# Varying an antibody Fv against a bacterial UPF0033 domain-containing protein

The target, a bacterial UPF0033 domain-containing protein (residues cited without a prefix): MNGIKPDKVQESVGQACPMPIVHMAKNMRTMSAGQVLEIKADDEGAHADIRSWCEQTGNEFLGEEDAGEYFRYFVRRKA

The starting Fv (heavy chain H:, light chain L:, each numbered sequentially): VH: QVQLQQSGADLVRPGASVKLSCTASGFTMSRRYIHWVKQRPEQGLEWIGRILARTQTAKYAPKFQDKATLTADTSSNTAYLQLSSLTSEDTAVYYCGRWHPGDSWGQGTTLTVSS VL: DIVMTQSQKLMSTSVGDRVSITCKASQILEDVAAWYQQKPGQSPKPLIYLYSYKQTGVPDRFTGSGSGTDFTLTINNVQSDDLADYFCLQESPTSYTFGAGTKLELK

Modelled complex:
Amino acid sequence: MNGIKPDKVQESVGQACPMPIVHMAKNMRTMSAGQVLEIKADDEGAHADIRSWCEQTGNEFLGEEDAGEYFRYFVRRKA
Amino acid sequence: QVQLQQSGADLVRPGASVKLSCTASGFTMSRRYIHWVKQRPEQGLEWIGRILARTQTAKYAPKFQDKATLTADTSSNTAYLQLSSLTSEDTAVYYCGRWHPGDSWGQGTTLTVSS
Amino acid sequence: DIVMTQSQKLMSTSVGDRVSITCKASQILEDVAAWYQQKPGQSPKPLIYLYSYKQTGVPDRFTGSGSGTDFTLTINNVQSDDLADYFCLQESPTSYTFGAGTKLELK
Repeated sequence: MNGIKPDKVQESVGQACPMPIVHMAKNMRTMSAGQVLEIKADDEGAHADIRSWCEQTGNEFLGEEDAGEYFRYFVRRKA
Repeated sequence: QVQLQQSGADLVRPGASVKLSCTASGFTMSRRYIHWVKQRPEQGLEWIGRILARTQTAKYAPKFQDKATLTADTSSNTAYLQLSSLTSEDTAVYYCGRWHPGDSWGQGTTLTVSS
Repeated sequence: DIVMTQSQKLMSTSVGDRVSITCKASQILEDVAAWYQQKPGQSPKPLIYLYSYKQTGVPDRFTGSGSGTDFTLTINNVQSDDLADYFCLQESPTSYTFGAGTKLELK
């Protein structure tokens, strides 16, 4: 995810799915269109959960990155 | 196909310890939280705790903090529940599970604590 | 700790009926409510997550609703295969609490 600068970082390490999605939905309500949220989570189920949530809500899944002990997910708030 | 295979029924005496196993197939257990649940006859379900093997981090319900120990072995794709200082109150069926997304529960292990 | 109360322990119904199983949390949940089905000798099977989202393979006749402290599982057009125990579950970052269950049986 080189070149992506998040506008907000969500700390979800230690949260089992689907809790990262609950937290992400709350963060998105406070963000402006086009802004990027980075989600840090250690449950690999978050990959499927975040993609499904983006598909259902119209927000853009930008990608993921393995950071060793956790994953970084990047989501853009829809217009 | 995703499956969690639990160890067989066990009969143990009060005061002993037991270690129950839960082996995953069809997915890599170490990257998902594995939950453990207790069910007593004619009673509800009680959450014991969860573990992520990748980081070896576990969380327990307060009731089970001094009763249960969760471990996992990434090389064998197996999670373990150890119960200590067994009493008749520990007689139950114990389930392991991978929860949402892709819920899969083991078949359960019946533990009987009897003198 | 959060207590999840299923006020009806046993509900009698007939095939084709509409049944609503209720669950009440002892405090407002910021978190997630889920529903599970369990038949004798089987492990619990998931039905609903995040209040109202159906798990894969769950028939359309099952719907979940509610928020805050009050949650409902509704079964429309009850079938004989739906006769089971039903448990609500509260999920949070730190804890998980099941309701005591509601048994659905034929009249």

Every complex described here is a model, and every binding outcome is predicted from such models rather than measured.

## Variant 1

H:p.Arg32Ser + H:p.Tyr33His + L:p.Ala33Val + L:p.Ser92Leu greatly underperforms the starting design in silico and is dropped. Originally, in CDR-H1, H:Arg32 forms a salt bridge with Asp43, while H:Tyr33 lies against Gly14, Ala16, Asp42 and Asp43 and hydrogen-bonds to Asp42. The light-chain positions make little or no contact. The variant cannot be placed reliably, so its contacts are unknown, though losing a positive charge beside an acidic loop is a plausible cost.

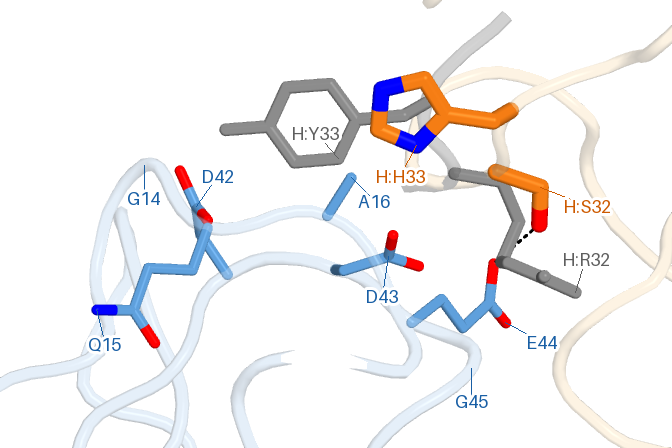
H:p.Arg32Ser and H:p.Tyr33His near Asp42, Asp43 and Glu44, with old side chains gray, new ones orange and target residues blue. The close-ups each come from a single predicted structure, whose polar contacts are dashed; the text goes by what most predictions agree on, which may be fewer bonds.

## Variant 2

H:p.Arg31Leu + H:p.Pro101Leu + L:p.Glu91Tyr is expected to hurt, and the starting design stays. H:Leu31 keeps arginine's backbone hydrogen bond to Glu44 but offers that acid no countercharge. In CDR-H3, H:Leu101 trades proline's contacts with Cys17 and Gly45 for Ala48, still touching Asp49. L:Tyr91 rests on Pro18. No single mutation can be blamed.

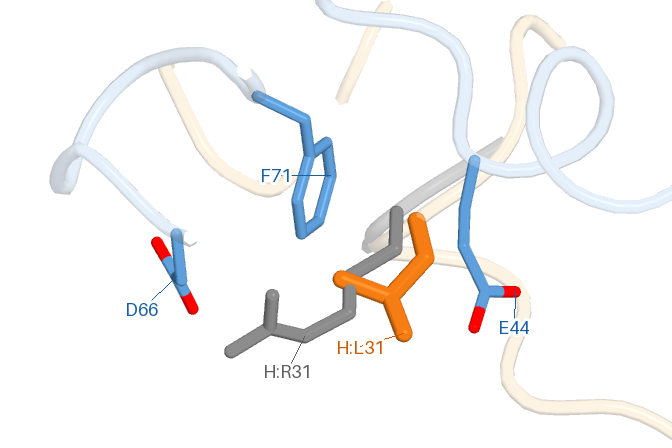
H:p.Arg31Leu with Glu44, Asp66 and Phe71.

## Variant 3

L:p.Val32Pro + L:p.Leu50Met + L:p.Ser92Asn + L:p.Tyr96Val underperforms by a wide margin in silico and is discarded. L:Val32 in CDR-L1 and L:Leu50 in CDR-L2 both sit against Pro18, whereas their replacements meet Val22 instead. The CDR-L3 positions lose their faint contacts with Met19 and Ala16. Uncovering the nonpolar ring of Pro18 may account for part of the loss.

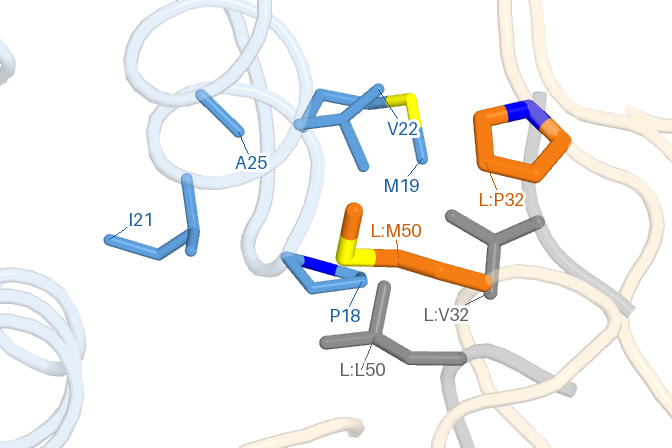
L:p.Val32Pro and L:p.Leu50Met around Pro18 and Val22.

## Variant 4

In silico, H:p.His100Tyr + H:p.Pro101Thr + L:p.Glu91Gln underperforms the starting design, which is retained. H:Tyr100 lies against Cys17 and Pro18 but lacks histidine's hydrogen bond to Asp49. H:Thr101 bonds to Asp49 instead, leaving Cys17 and Gly45, and L:Gln91 meets Pro18. With gains and losses so mixed, the contacts do not explain the result.

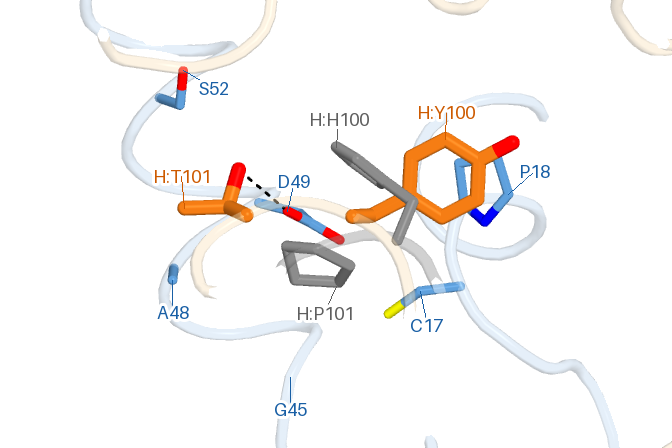
H:p.His100Tyr and H:p.Pro101Thr near Cys17, Pro18 and Asp49.

## Variant 5

H:p.Arg32Phe + L:p.Asp31Glu + L:p.Tyr53Gly is predicted to hurt and is not kept. H:Phe32 covers Glu44 and Gly45 as arginine does, but cannot form the salt bridge with Asp43, which suggests that bulk is no substitute for charge. L:Glu31 stays on Met19, and L:Gly53 gives up a glancing contact with Gln56. H:Pro101 also slips away from Cys17 and Asp49.

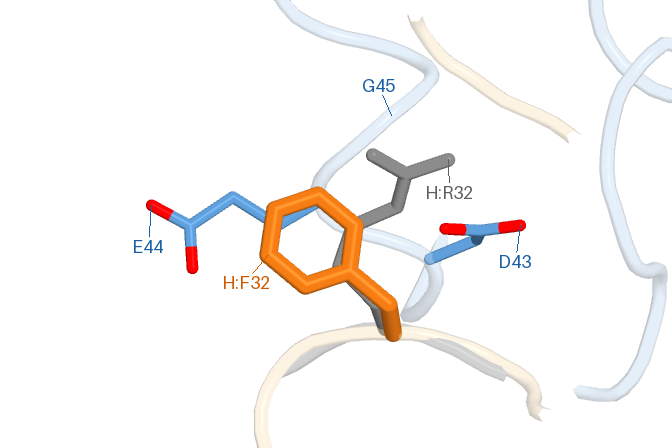
H:p.Arg32Phe beside Asp43, Glu44 and Gly45.

## Variant 6

H:p.Arg32Gln + H:p.Tyr33Phe is expected to hurt badly, leaving the starting design in place. H:Gln32 hydrogen-bonds to Glu44, but the salt bridge with Asp43 is gone. H:Phe33 remains against the Gly14–Ala16 loop and Asp43, without the hydroxyl that bonds to Asp42. Removing both polar links to these aspartates together is a likely cause.

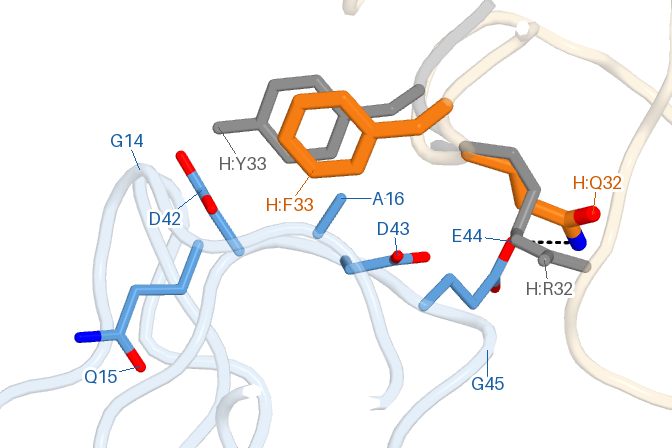
H:p.Arg32Gln and H:p.Tyr33Phe with Ala16, Asp42, Asp43 and Glu44.

## Variant 7

H:p.Gly102Glu + L:p.Glu91Gln + L:p.Pro93Ser outperforms the starting design in silico and becomes the best design so far. The contacts do not show why. H:Glu102, like the glycine, has no stable partner, and L:Ser93 loses proline's contacts with Gln15 and Met19. L:Gln91 skims Cys17, Pro18 and Met19 as glutamate does. A neutral amide may suit that nonpolar patch, but it also appears in variant 4, so it guarantees nothing.

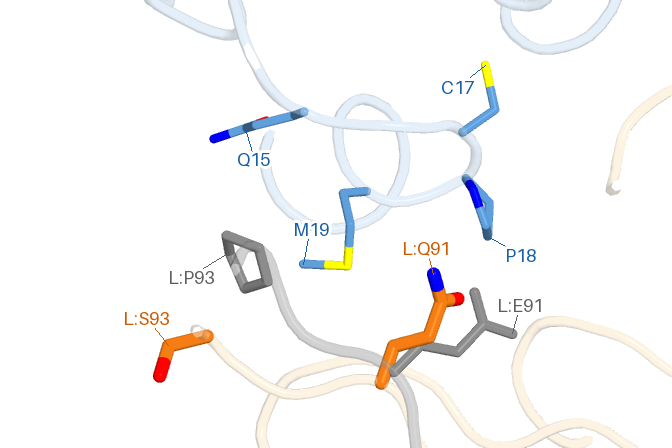
L:p.Glu91Gln and L:p.Pro93Ser near Gln15, Cys17, Pro18 and Met19.

## Variant 8

Against the new best design, H:p.Tyr33His + H:p.Pro101Phe underperforms heavily in silico and is set aside. H:His33 exchanges tyrosine's hydrogen bond to Asp42 for side-chain and backbone bonds to Asp43. H:Phe101 leaves Cys17 and Gly45 and reaches only Ala48. The large ring may be poorly seated in this version of CDR-H3, although the two mutations cannot be separated here.

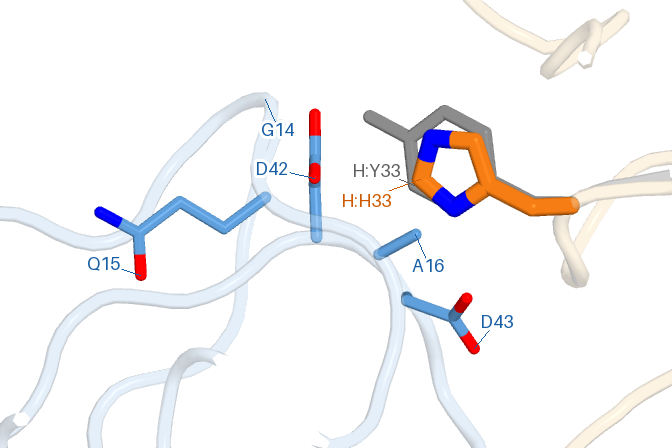
H:p.Tyr33His among Ala16, Asp42 and Asp43.

## Variant 9

H:p.Arg31His + H:p.Tyr33Leu is expected to hurt, so variant 7 remains the reference. There, H:Arg31 forms a salt bridge with Glu44; the mostly neutral histidine keeps the backbone bond and close contact but not the ion pair. H:Leu33 touches Ala16 and Asp43, yet its side chain cannot hydrogen-bond to either aspartate. Both changes plausibly leave the acidic loop less well matched.

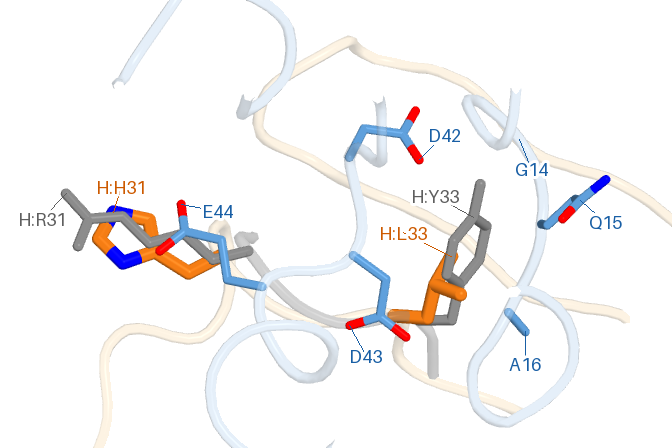
H:p.Arg31His and H:p.Tyr33Leu with Asp42, Asp43 and Glu44.

## Variant 10

A large loss is predicted for H:p.Arg32Ser + H:p.Tyr33His + H:p.His100Gly + L:p.Gln91Leu, which is dropped. H:Ser32 only grazes Asp43, although H:His33 hydrogen-bonds to it. H:Gly100 largely surrenders histidine's contacts with Cys17, Pro18 and Asp49, and L:Leu91 just brushes Met19. L:Leu50 moves from Pro18 to Val22. The interface seems to thin in several places with little to compensate.

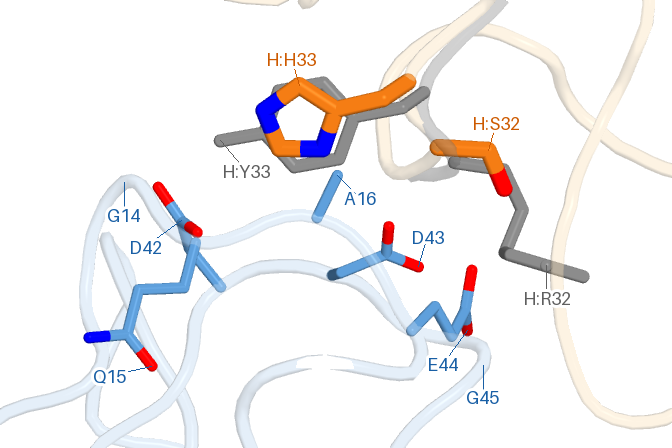
H:p.Arg32Ser and H:p.Tyr33His facing Asp42, Asp43 and Glu44.

## Variant 11

H:p.Leu52Phe + H:p.His100Gly + H:p.Pro101Phe + L:p.Tyr53Phe is expected to help, and all four mutations are carried forward. H:Gly100 again gives up the hydrogen bond to Asp49, but H:Phe101 now lies along the helix at Ala48, Asp49 and Ser52, with a backbone hydrogen bond to Asp49. Comparison with variant 8 suggests that glycine supplies the room or flexibility the ring needs.

L:Phe53 extends tyrosine's contact with Gln56 to Trp53 and Thr57, and H:Phe52 in CDR-H2 stays against Asp42. Broader aromatic coverage of the helix may drive the gain, but no mutation is isolated.

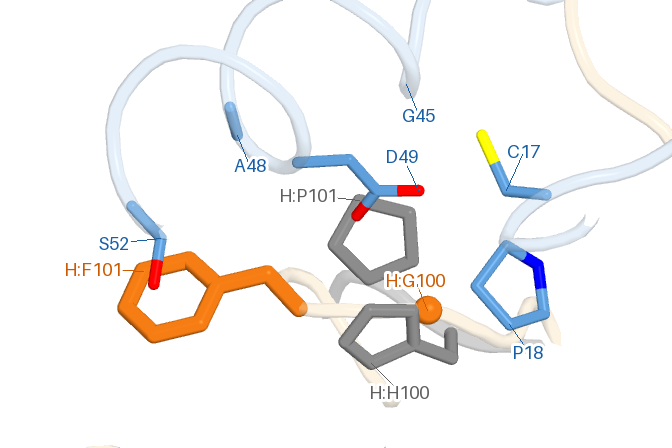
H:p.His100Gly and H:p.Pro101Phe beside Pro18, Ala48, Asp49 and Ser52.

## Variant 12

H:p.Tyr33Lys + H:p.Glu102Asp + L:p.Glu30Lys + L:p.Tyr49Phe severely underperforms variant 11 in silico and is discarded. H:Lys33 forms salt bridges with Asp42 and Asp43, though it covers less of the Gly14–Ala16 loop. L:Lys30 breaks glutamate's salt bridge with Lys26, and H:Asp102 puts a negative charge close to Asp49. In the framework, L:Phe49 loses tyrosine's hydrogen bond to Ser52 and shifts from Ile21 to Cys17 and Pro18. These costs may outweigh the new ion pairs.

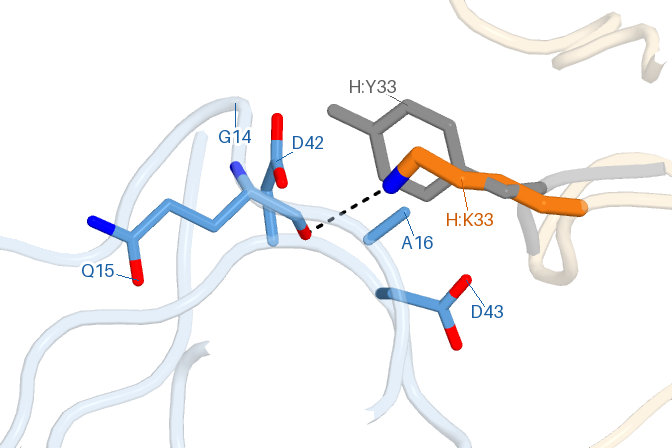
H:p.Tyr33Lys with Gln15, Ala16, Asp42 and Asp43.

## Variant 13

H:p.Tyr33Lys + H:p.Phe52Ile + L:p.Tyr49Phe is expected to hurt greatly and is not adopted. It removes both aromatic rings next to Asp42, along with the hydroxyl that bonds to Ser52. No dependable binding arrangement emerges, so new contacts cannot be read. Two mutations recur from variant 12, casting suspicion on that pair without distinguishing between them.

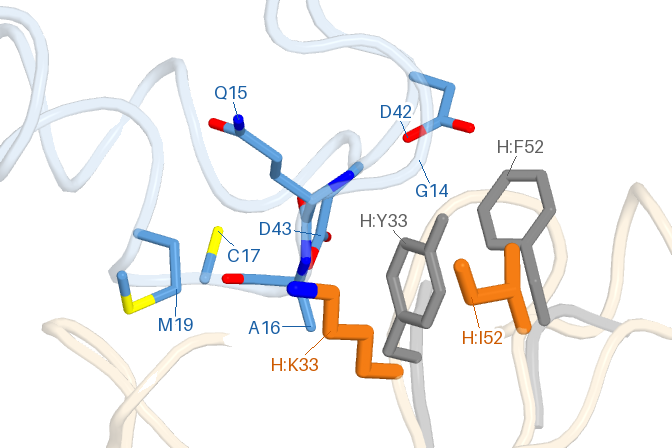
H:p.Tyr33Lys and H:p.Phe52Ile near Ala16, Asp42 and Asp43, with the variant laid onto the earlier design's pose.

## Variant 14

In silico, H:p.Arg31Asn + H:p.Tyr33Val + H:p.Trp99Met + L:p.Tyr49Gln greatly underperforms, and variant 11 stands. In that design, H:Arg31 reaches Asp66, the Gly68 backbone and Phe71, a span that the short, neutral asparagine is unlikely to cover. Valine lacks tyrosine's ring and hydroxyl. H:Trp99 hardly meets Cys17 but might support CDR-H3. The variant's placement is too uncertain to check these ideas.

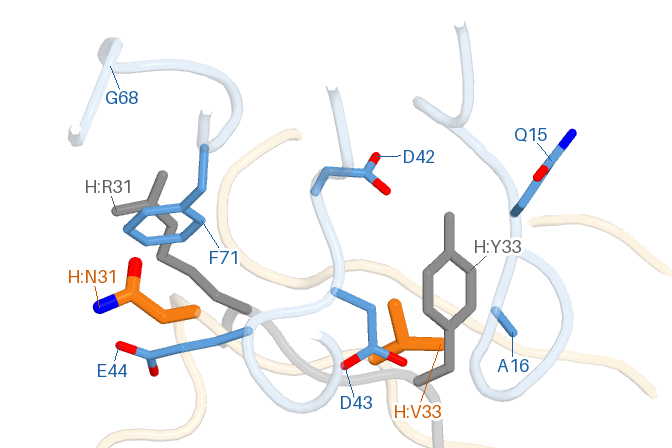
H:p.Arg31Asn and H:p.Tyr33Val with Asp42, Glu44, Gly68 and Phe71.

## Variant 15

H:p.Arg32His + H:p.Tyr33Lys + H:p.Phe101His + H:p.Glu102His is predicted to hurt substantially and is dropped. It replaces the arginine paired with Asp43, the neighboring tyrosine, and both CDR-H3 residues resting on Ala48. The model finds no trustworthy orientation. Moving the positive charge from H:32 to H:33 does not rescue this combination, though the CDR-H3 changes may also contribute.

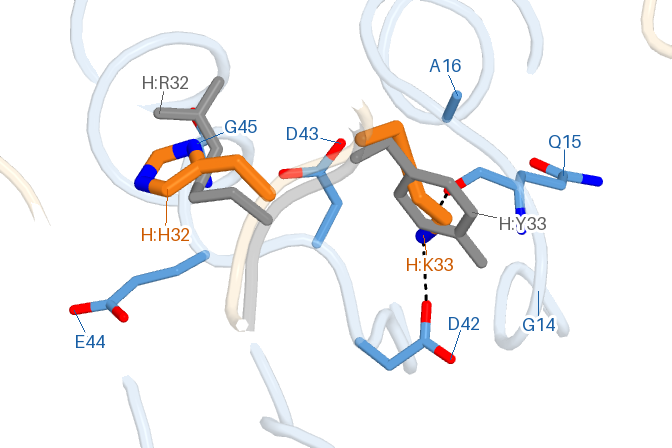
H:p.Arg32His and H:p.Tyr33Lys near Asp42, Asp43 and Glu44.

## Variant 16

H:p.Tyr33His + H:p.Ala58Ile outperforms variant 11 in silico and becomes the best design so far. H:His33 lets go of Gly14, Gln15 and Asp42, stays on Ala16, and bonds to Asp43 through side chain and backbone. H:Phe52 gains Asp43, and H:Arg31 swings from Asp66 to a salt bridge with Glu44. H:Ile58 in CDR-H2 has no stable target contact, so any effect is presumably indirect.

The same histidine appears in variants 1, 8 and 10. Its value probably depends on context: only here does it accompany both H:Arg32 and the H:Gly100–Phe101 pair. The isoleucine could also be responsible.

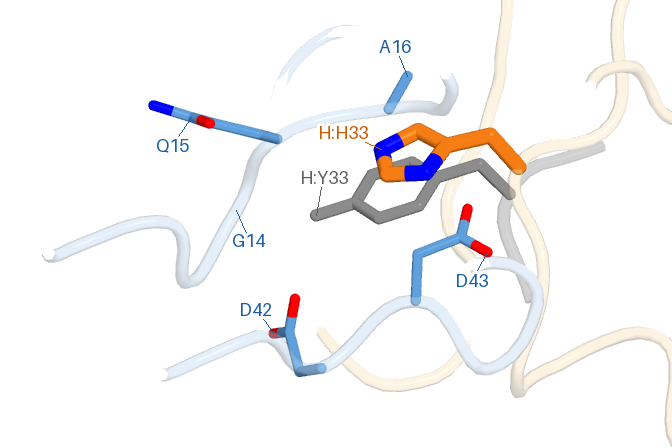
H:p.Tyr33His beside Gly14, Ala16, Asp42 and Asp43.

## Variant 17

H:p.Arg31Glu + H:p.Glu102Asp + L:p.Phe53Trp + L:p.Ser92Arg is expected to hurt considerably and is not kept. The binder shifts on the target. H:Glu31 loses Glu44, plausibly through charge repulsion, and H:Arg32 loses its salt bridge with Asp43. H:Asp102 leaves Ala48, while L:Trp53 meets Thr57 instead of the target's Trp53 and Gln56. New contacts, including L:Arg92 on Met19, apparently do not compensate.

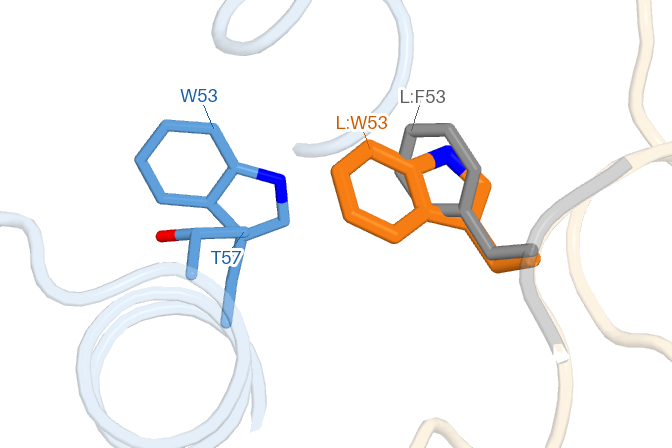
L:p.Phe53Trp with the target's Trp53 and Thr57, with the old binder laid onto the new pose.

## What the target wants from a binder

The best design overall is variant 16, which accumulates the mutations of variants 7, 11 and 16. It far outperforms the starting design in silico, and its interface is modeled with confidence.

Its sequence: VH: QVQLQQSGADLVRPGASVKLSCTASGFTMSRRHIHWVKQRPEQGLEWIGRIFARTQTIKYAPKFQDKATLTADTSSNTAYLQLSSLTSEDTAVYYCGRWGFEDSWGQGTTLTVSS VL: DIVMTQSQKLMSTSVGDRVSITCKASQILEDVAAWYQQKPGQSPKPLIYLYSFKQTGVPDRFTGSGSGTDFTLTINNVQSDDLADYFCLQQSSTSYTFGAGTKLELK

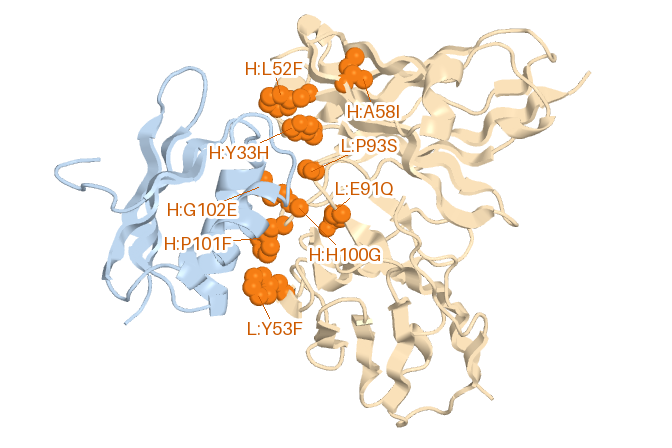
The whole final complex, with the target pale blue, the binder pale orange and side chains that differ from the start as orange spheres.

At the acidic Asp42–Glu44 stretch, the predictions favor arginine at H:31 and H:32. Every variant replacing either underperforms, although always alongside other mutations. H:33 appears to suit a ring that can hydrogen-bond, tyrosine or, in the right context, histidine, with H:Phe52 alongside.

Along the Ala48–Thr57 helix, the predictions favor phenylalanine at H:101, paired with glycine at H:100, and phenylalanine at L:53. Around Pro18 they favor keeping the nonpolar L:Val32 and L:Leu50, with neutral L:Gln91 nearby. L:Glu30 supplies the countercharge for Lys26.

The models argue against like charges facing Glu44, Asp49 or Lys26, and against lysine or aliphatic residues at H:33, at least in the combinations tried. Above all, they favor judging neighbors together, since H:His33, H:Gly100 and H:Phe101 each appear in a heavily underperforming variant as well as in the best design.